# Shaping an antibody Fv against an Imm33 protein

The starting design is an antibody Fv with no reliably predicted position on its target, an immunity protein Imm33 domain-containing protein from Bacillota. All structures and binding effects here are computed, not measured at the bench.

Target: MKTSSGLGGSVVSNNILKNIGDLKWCIKEEPVNDLDNGWRFLSDIDTEEFLANASNMSVCDWGTIIEIEPAIINIFDMPIGTDITLLSENNKKYFVYTDSGEKVVF

Starting design: VH: QITLKESGPTLVKPTQTLTLTCTFSGFSVSDGLIVASWIRQPPGKALEWLASIDFLDYKNNNPSLKSRLTVTKDTSKNQVVLTMTNMDPVDTATYYCARTNLDYSSKEDIFVWGQGTLVTVSS VL: DIQMTQSPSSLSTSVGDRVTITCRASQGIYKGVAWYQQKPGKAPKLLIYAASNLASGVASRFSGSGSGTDFTFTISSLQPEDVATYFCQQEYNPTGTFGQGTKLEIK

Predicted starting complex, target first:
């Protein structure tokens, strides 16, 4: 397990890591240990069946995920319980709260 | 440079248990986002995936061979071990170990294969 | 589990020709396919990952396309060193099943 920069590890869909799907959902949950930063990243193609198999998920450090999807650079300190969706309009990426659709402002 | 080397017996008798060891060099079996896999290829035939173990020790076995296969990881020796029970002449094949880096953004060494070892099952 | 059906099983063609090999998955796997080249006595070499991405150091005449269940591997202009067996593999879930392979020869 790789943790660089001291920001801990996040749970990430292997579809994101393998470039099979795109990072779509970001959920911050209670950390389960001192190395867990609480963030969970799911792809646009993750089905319920896919997510139920733990072998389809990985833990990787914050820097690795930023290299894949730079749009997450400002979300780290959002509170536990955050549930946001990454959208793209006119080649500009931004987040909305998943439940309300309200735009996230940094 | 990452290399993998298969070792074990080259001749086994029917009904015996085969144990093959894959030794990693240039990379720790416990590092990063890796999956170690075993694949076999009967002479002149297609590749058949057998089993895998990931960096969190989650294991997956080929369903058609599931009860015959055990994969384990020994981090102190930098090794992954395959055990296959009740060998039969149809199991004669070249056995490969392979490492997949789940982080495809690394672009280099995403898939690394060993050279393979031929295992013959014969009386 | 996910079956990968590859065609043709063998192909004989001329230097400079365009080569097309197909692979069909038994269920949707999005872009979760890799393509390998294997020469006799050697381990397979990765050419294409995630359906269309060229692996490091692989010649640009190799390409891949497709999504869902139908995938295509193409050699734009066959070279003598491309004589080999080519395999697809699903990489969507951990079971990693392979296609049956395509033996490519030059006339």

HC and LC mark the binder's heavy and light chains, each numbered sequentially. Every variant is built on, and compared with, the best design so far.

## The binding loops of both chains

How does predicted affinity respond to HC D103P?

Prediction: It falls. Proline removes a negative charge and constrains the CDR-H3 backbone, but neither design has a dependable pose, so contacts cannot explain the drop.

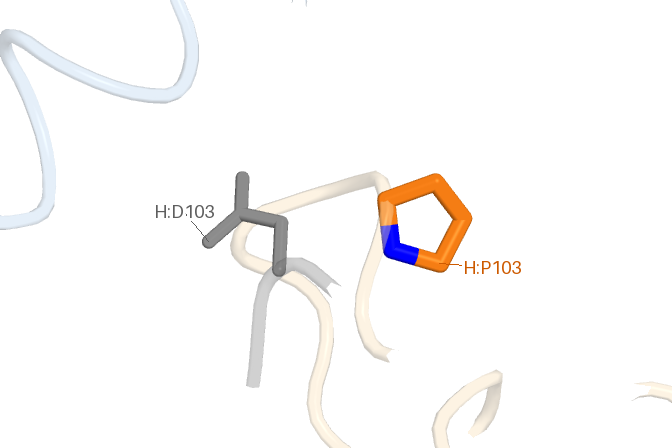
HC D103P, overlaid with the old side chain gray and the new one orange, has no target residues (blue in other close-ups) near enough to draw. The close-ups each come from a single predicted structure, whose polar contacts are dashed; the text goes by what most predictions agree on, which may be fewer bonds.

Should the variant with LC Y30M and LC E91L bind worse than the best design so far?

Prediction: Yes, worse. CDR-L1 loses an aromatic ring and CDR-L3 a charge. The pose remains uncertain, and neither change can be blamed alone.

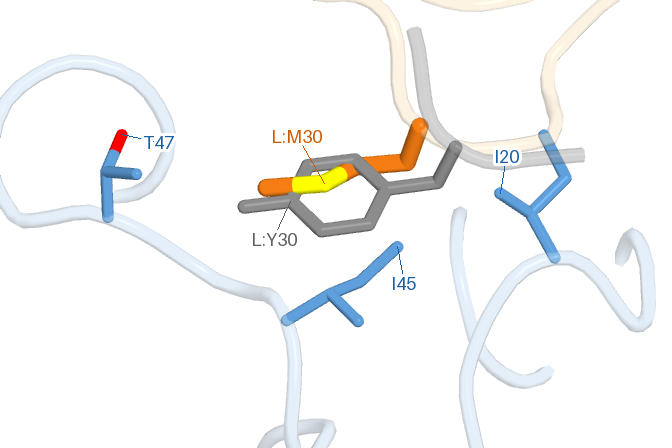
LC Y30M with target I20, I45 and T47.

What is the verdict on LC G32E: tighter, looser or the same?

Prediction: Looser. An acidic side chain replaces a flexible glycine in CDR-L1, with no trustworthy contacts to interpret.

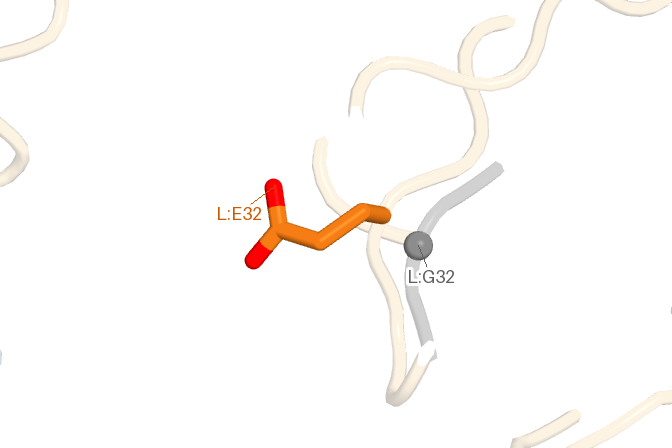
LC G32E in overlay, with no target residue within drawing range.

Does HC Y104F help or hurt?

Prediction: It hurts. Only a hydroxyl leaves CDR-H3, suggesting that this group matters, though the unsettled pose identifies no partner for it.

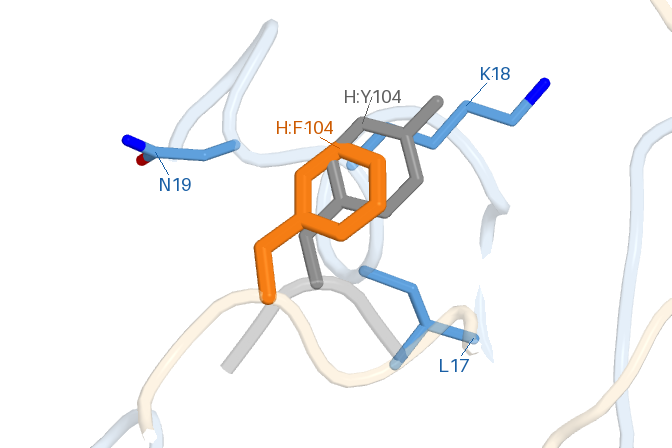
HC Y104F with target L17, K18 and N19.

Is complex formation favored or disfavored by HC Y58W with LC A50Q?

Prediction: Disfavored. These changes enlarge side chains in CDR-H2 and CDR-L2, but without a clear pose the cause stays open.

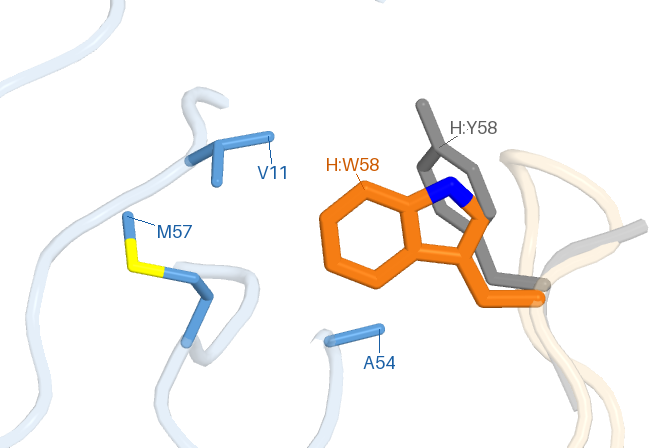
HC Y58W in overlay, with target V11, A54 and M57.

Should HC Y104L with LC Y30V go into affinity maturation?

Prediction: No; the pair seems to undermine binding. Two tyrosines become smaller aliphatic residues, and the Fv still finds no definite position.

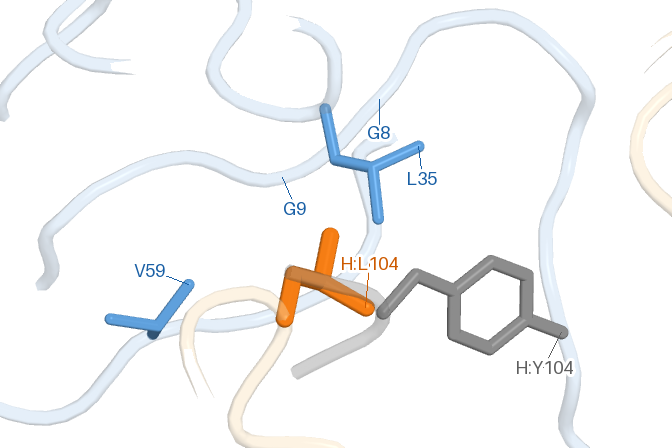
HC Y104L in overlay, with target G8, G9, L35 and V59.

What happens to predicted affinity with HC S105L?

Prediction: It falls. CDR-H3 trades a small polar side chain for a hydrophobic one, and placement is too doubtful to show why that costs.

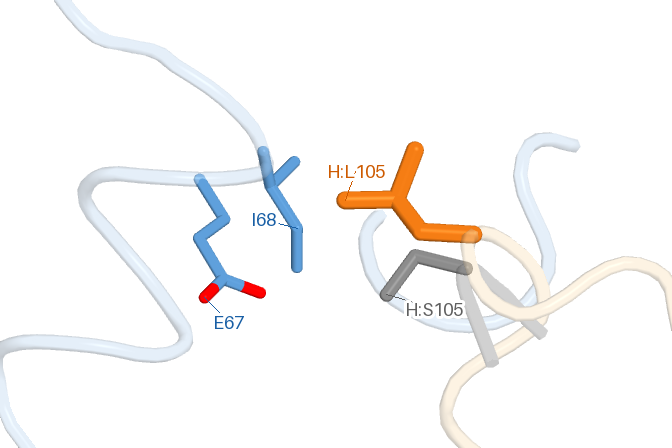
HC S105L with target E67 and I68.

Is weaker binding expected from LC Y30K with LC G32D?

Prediction: Yes, weaker. Adding opposite charges to CDR-L1 leaves the pose unresolved. The starting design remains the best design so far.

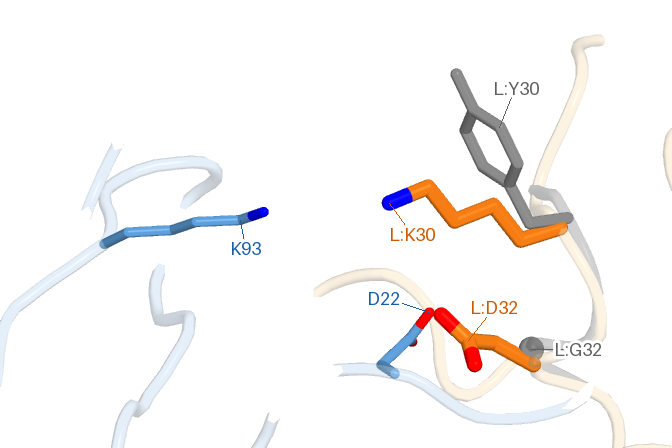
LC Y30K and LC G32D in overlay, with target D22 and K93.

## CDR-H2 and the target strand

Does HC F55Y make binding tighter, looser or the same?

Prediction: Tighter. The Fv now has a well-defined pose, in which HC Y55 rests against target S58 and hydrogen-bonds to the backbone of target V59. Tyrosine keeps phenylalanine's ring and adds a hydroxyl, which plausibly anchors CDR-H2 to this strand. The change is carried forward.

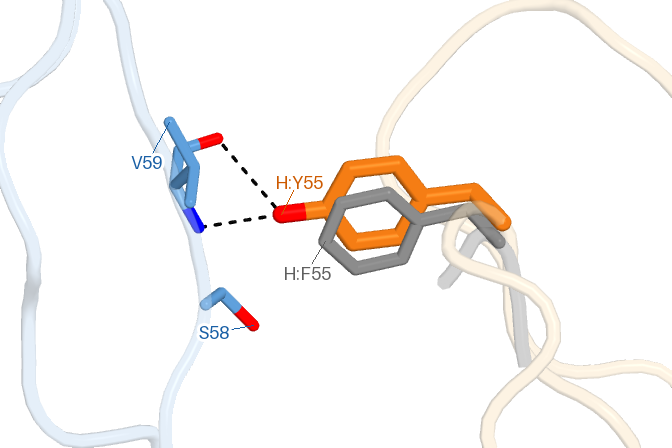
HC F55Y with target S58 and V59.

## Around target L17, K18 and N19

Does HC S105Y with LC E91I help or hurt?

Prediction: It helps. HC S105 only grazes target L17 and I68, whereas tyrosine packs against both and against target N19, with which it also forms a hydrogen bond. LC 91 keeps its backbone hydrogen bond to target K18, and LC K31 gains a hydrogen bond to the backbone of target N19.

A ring with a polar tip may suit this mixed surface better than the earlier leucine, but the backgrounds differ and no variant separates these two changes. Both are kept.

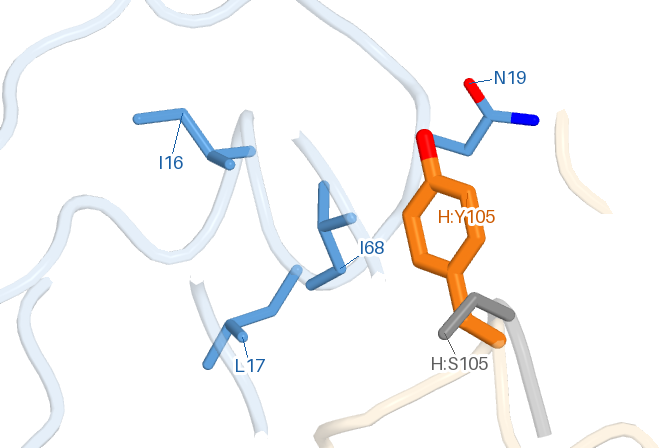
HC S105Y with target I16, L17, N19 and I68.

Do HC L102H and HC Y104H favor or disfavor the complex?

Prediction: They strongly disfavor it. Beforehand, HC L102 brushes target N14, L17, K18 and S58, while HC Y104 lies against target K18 and pairs backbone to backbone with target L17. With the histidines, the pose becomes unreliable. More polar side chains may unsettle the loop, though either change could be responsible.

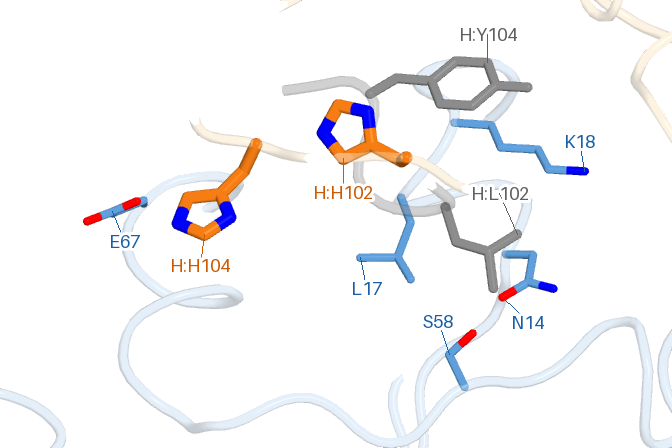
HC L102H and HC Y104H laid onto the earlier pose, with target N14, L17, K18, S58 and E67.

Do HC G32P and HC T100E belong in affinity maturation?

Prediction: Yes; together they seem to boost binding greatly. HC T100 has no lasting target contact, but the longer, negative glutamate forms a salt bridge with target K18. HC 32 makes no stable contact before or after, and HC Y55 loses its packing against target S58.

The salt bridge is the likeliest explanation, although proline could also contribute by stiffening CDR-H1. Both changes are carried forward.

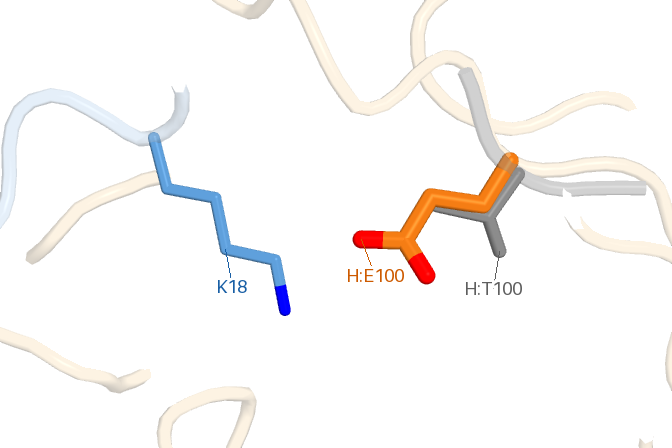
HC T100E with target K18.

How does LC I91W affect predicted affinity?

Prediction: It falls sharply. Both residues make the backbone hydrogen bond to target K18, so the contacts leave the loss unexplained. Tryptophan may simply be too bulky here.

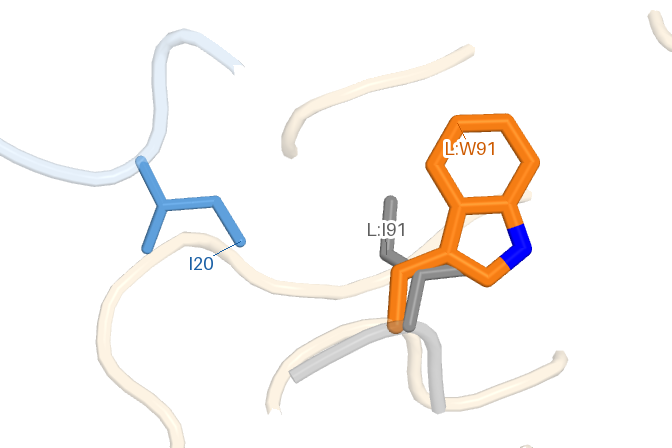
LC I91W with target I20.

Should HC Y104D bind worse than the best design so far?

Prediction: Yes, far worse. Aspartate retains the backbone pairing with target L17 and the packing against target K18, and adds packing and a hydrogen bond with target N19. Elsewhere, HC Y55, HC L102 and LC I91 gain packing against target S58, K18 and I20 respectively, while LC A50 loses its packing against target N19.

These contacts do not account for the result. Losing the ring, or partly burying a charge, may cost more than the additions repay.

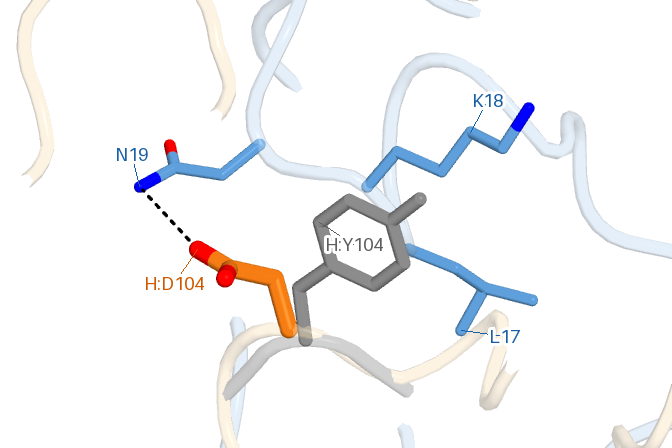
HC Y104D with target L17, K18 and N19.

Is binding tighter, looser or unchanged with HC L102F and HC Y105A?

Prediction: Much looser. Phenylalanine presses against target N14 and K18, which leucine only skims, and HC L33 now meets target L17. However, alanine gives up tyrosine's contacts with target L17, N19 and I68 and sits against target E67 instead. LC K31 loses its hydrogen bond to target N19, and HC D103 comes near the like-charged target E67.

Lost tyrosine packing and charge repulsion are plausible causes, but the two changes cannot be separated.

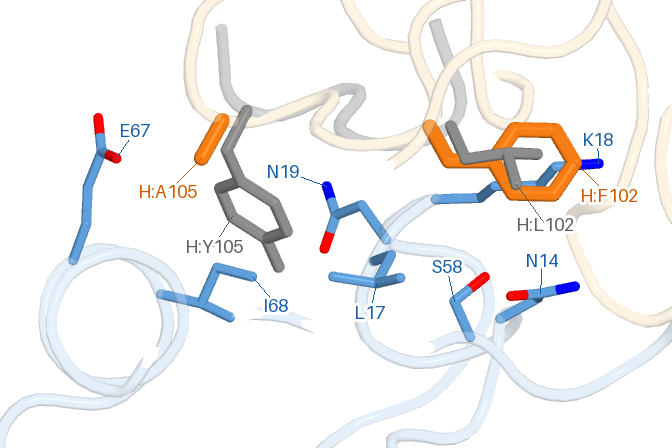
HC L102F and HC Y105A with target N14, L17, K18, N19, E67 and I68.

Do HC D103I and HC Y104T help or hurt?

Prediction: They hurt badly. HC 103 stays peripheral, lightly touching target L17 and T64 and exchanging target I68 for C60. Threonine preserves the contacts of HC 104 and adds a hydrogen bond to the backbone of target K18. HC L102 gains packing against target N14 and K18 and a backbone pairing with the latter, but LC K31 loses its bond to target N19.

That lost bond or the missing tyrosine may outweigh the gains, though HC D103I could share the blame.

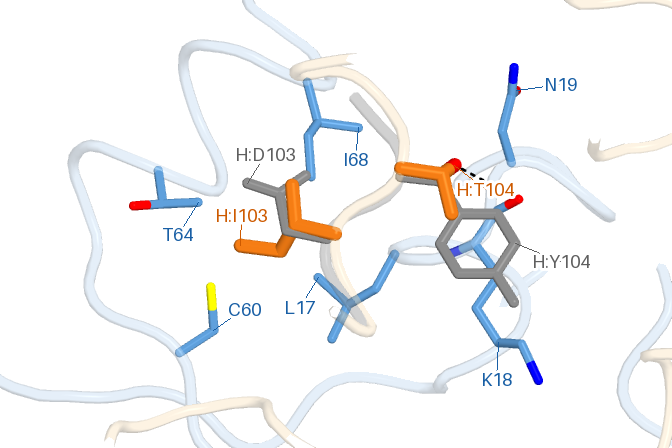
HC D103I and HC Y104T with target L17, K18, N19, C60, T64 and I68.

## The whole interface

The best design overall carries HC G32P, F55Y, T100E and S105Y with LC E91I. It has a confidently modelled interface and is predicted to bind far better than the start.

Final design: VH: QITLKESGPTLVKPTQTLTLTCTFSGFSVSDPLIVASWIRQPPGKALEWLASIDYLDYKNNNPSLKSRLTVTKDTSKNQVVLTMTNMDPVDTATYYCARENLDYYSKEDIFVWGQGTLVTVSS VL: DIQMTQSPSSLSTSVGDRVTITCRASQGIYKGVAWYQQKPGKAPKLLIYAASNLASGVASRFSGSGSGTDFTFTISSLQPEDVATYFCQQIYNPTGTFGQGTKLEIK

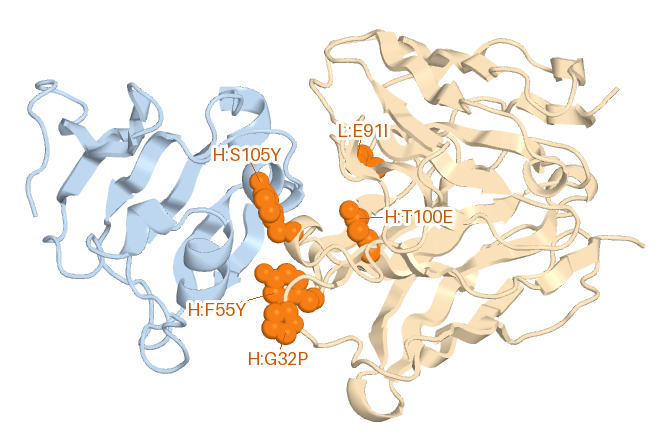
The final complex, with the target pale blue, the binder pale orange and side chains that differ from the start as orange spheres.

What does this target want from a binder? The predictions favor surrounding target L17, K18 and N19, where a helix runs into a loop. An acidic HC E100 pairs with the lysine, HC Y104 lies against it, and HC Y105 covers target L17 and I68 while hydrogen-bonding to N19. LC K31, A50 and I91 support the same patch.

On the target strand, the predictions favor tyrosine at HC 55, whose hydroxyl can reach the backbone of V59. Further contacts come from HC Y58, LC Y30 and LC Y92 against target A54, I45 and F50 respectively, and from HC N60 and LC P94 at target S55.

They disfavor replacing HC Y104, even with phenylalanine, as well as tryptophan at LC 91 and, in the starting background, proline at HC 103, leucine at HC 105 or an acid at LC 32. Above all, they favor keeping the CDR-H3 tyrosines over trading them for smaller residues, even when the trade brings extra contacts.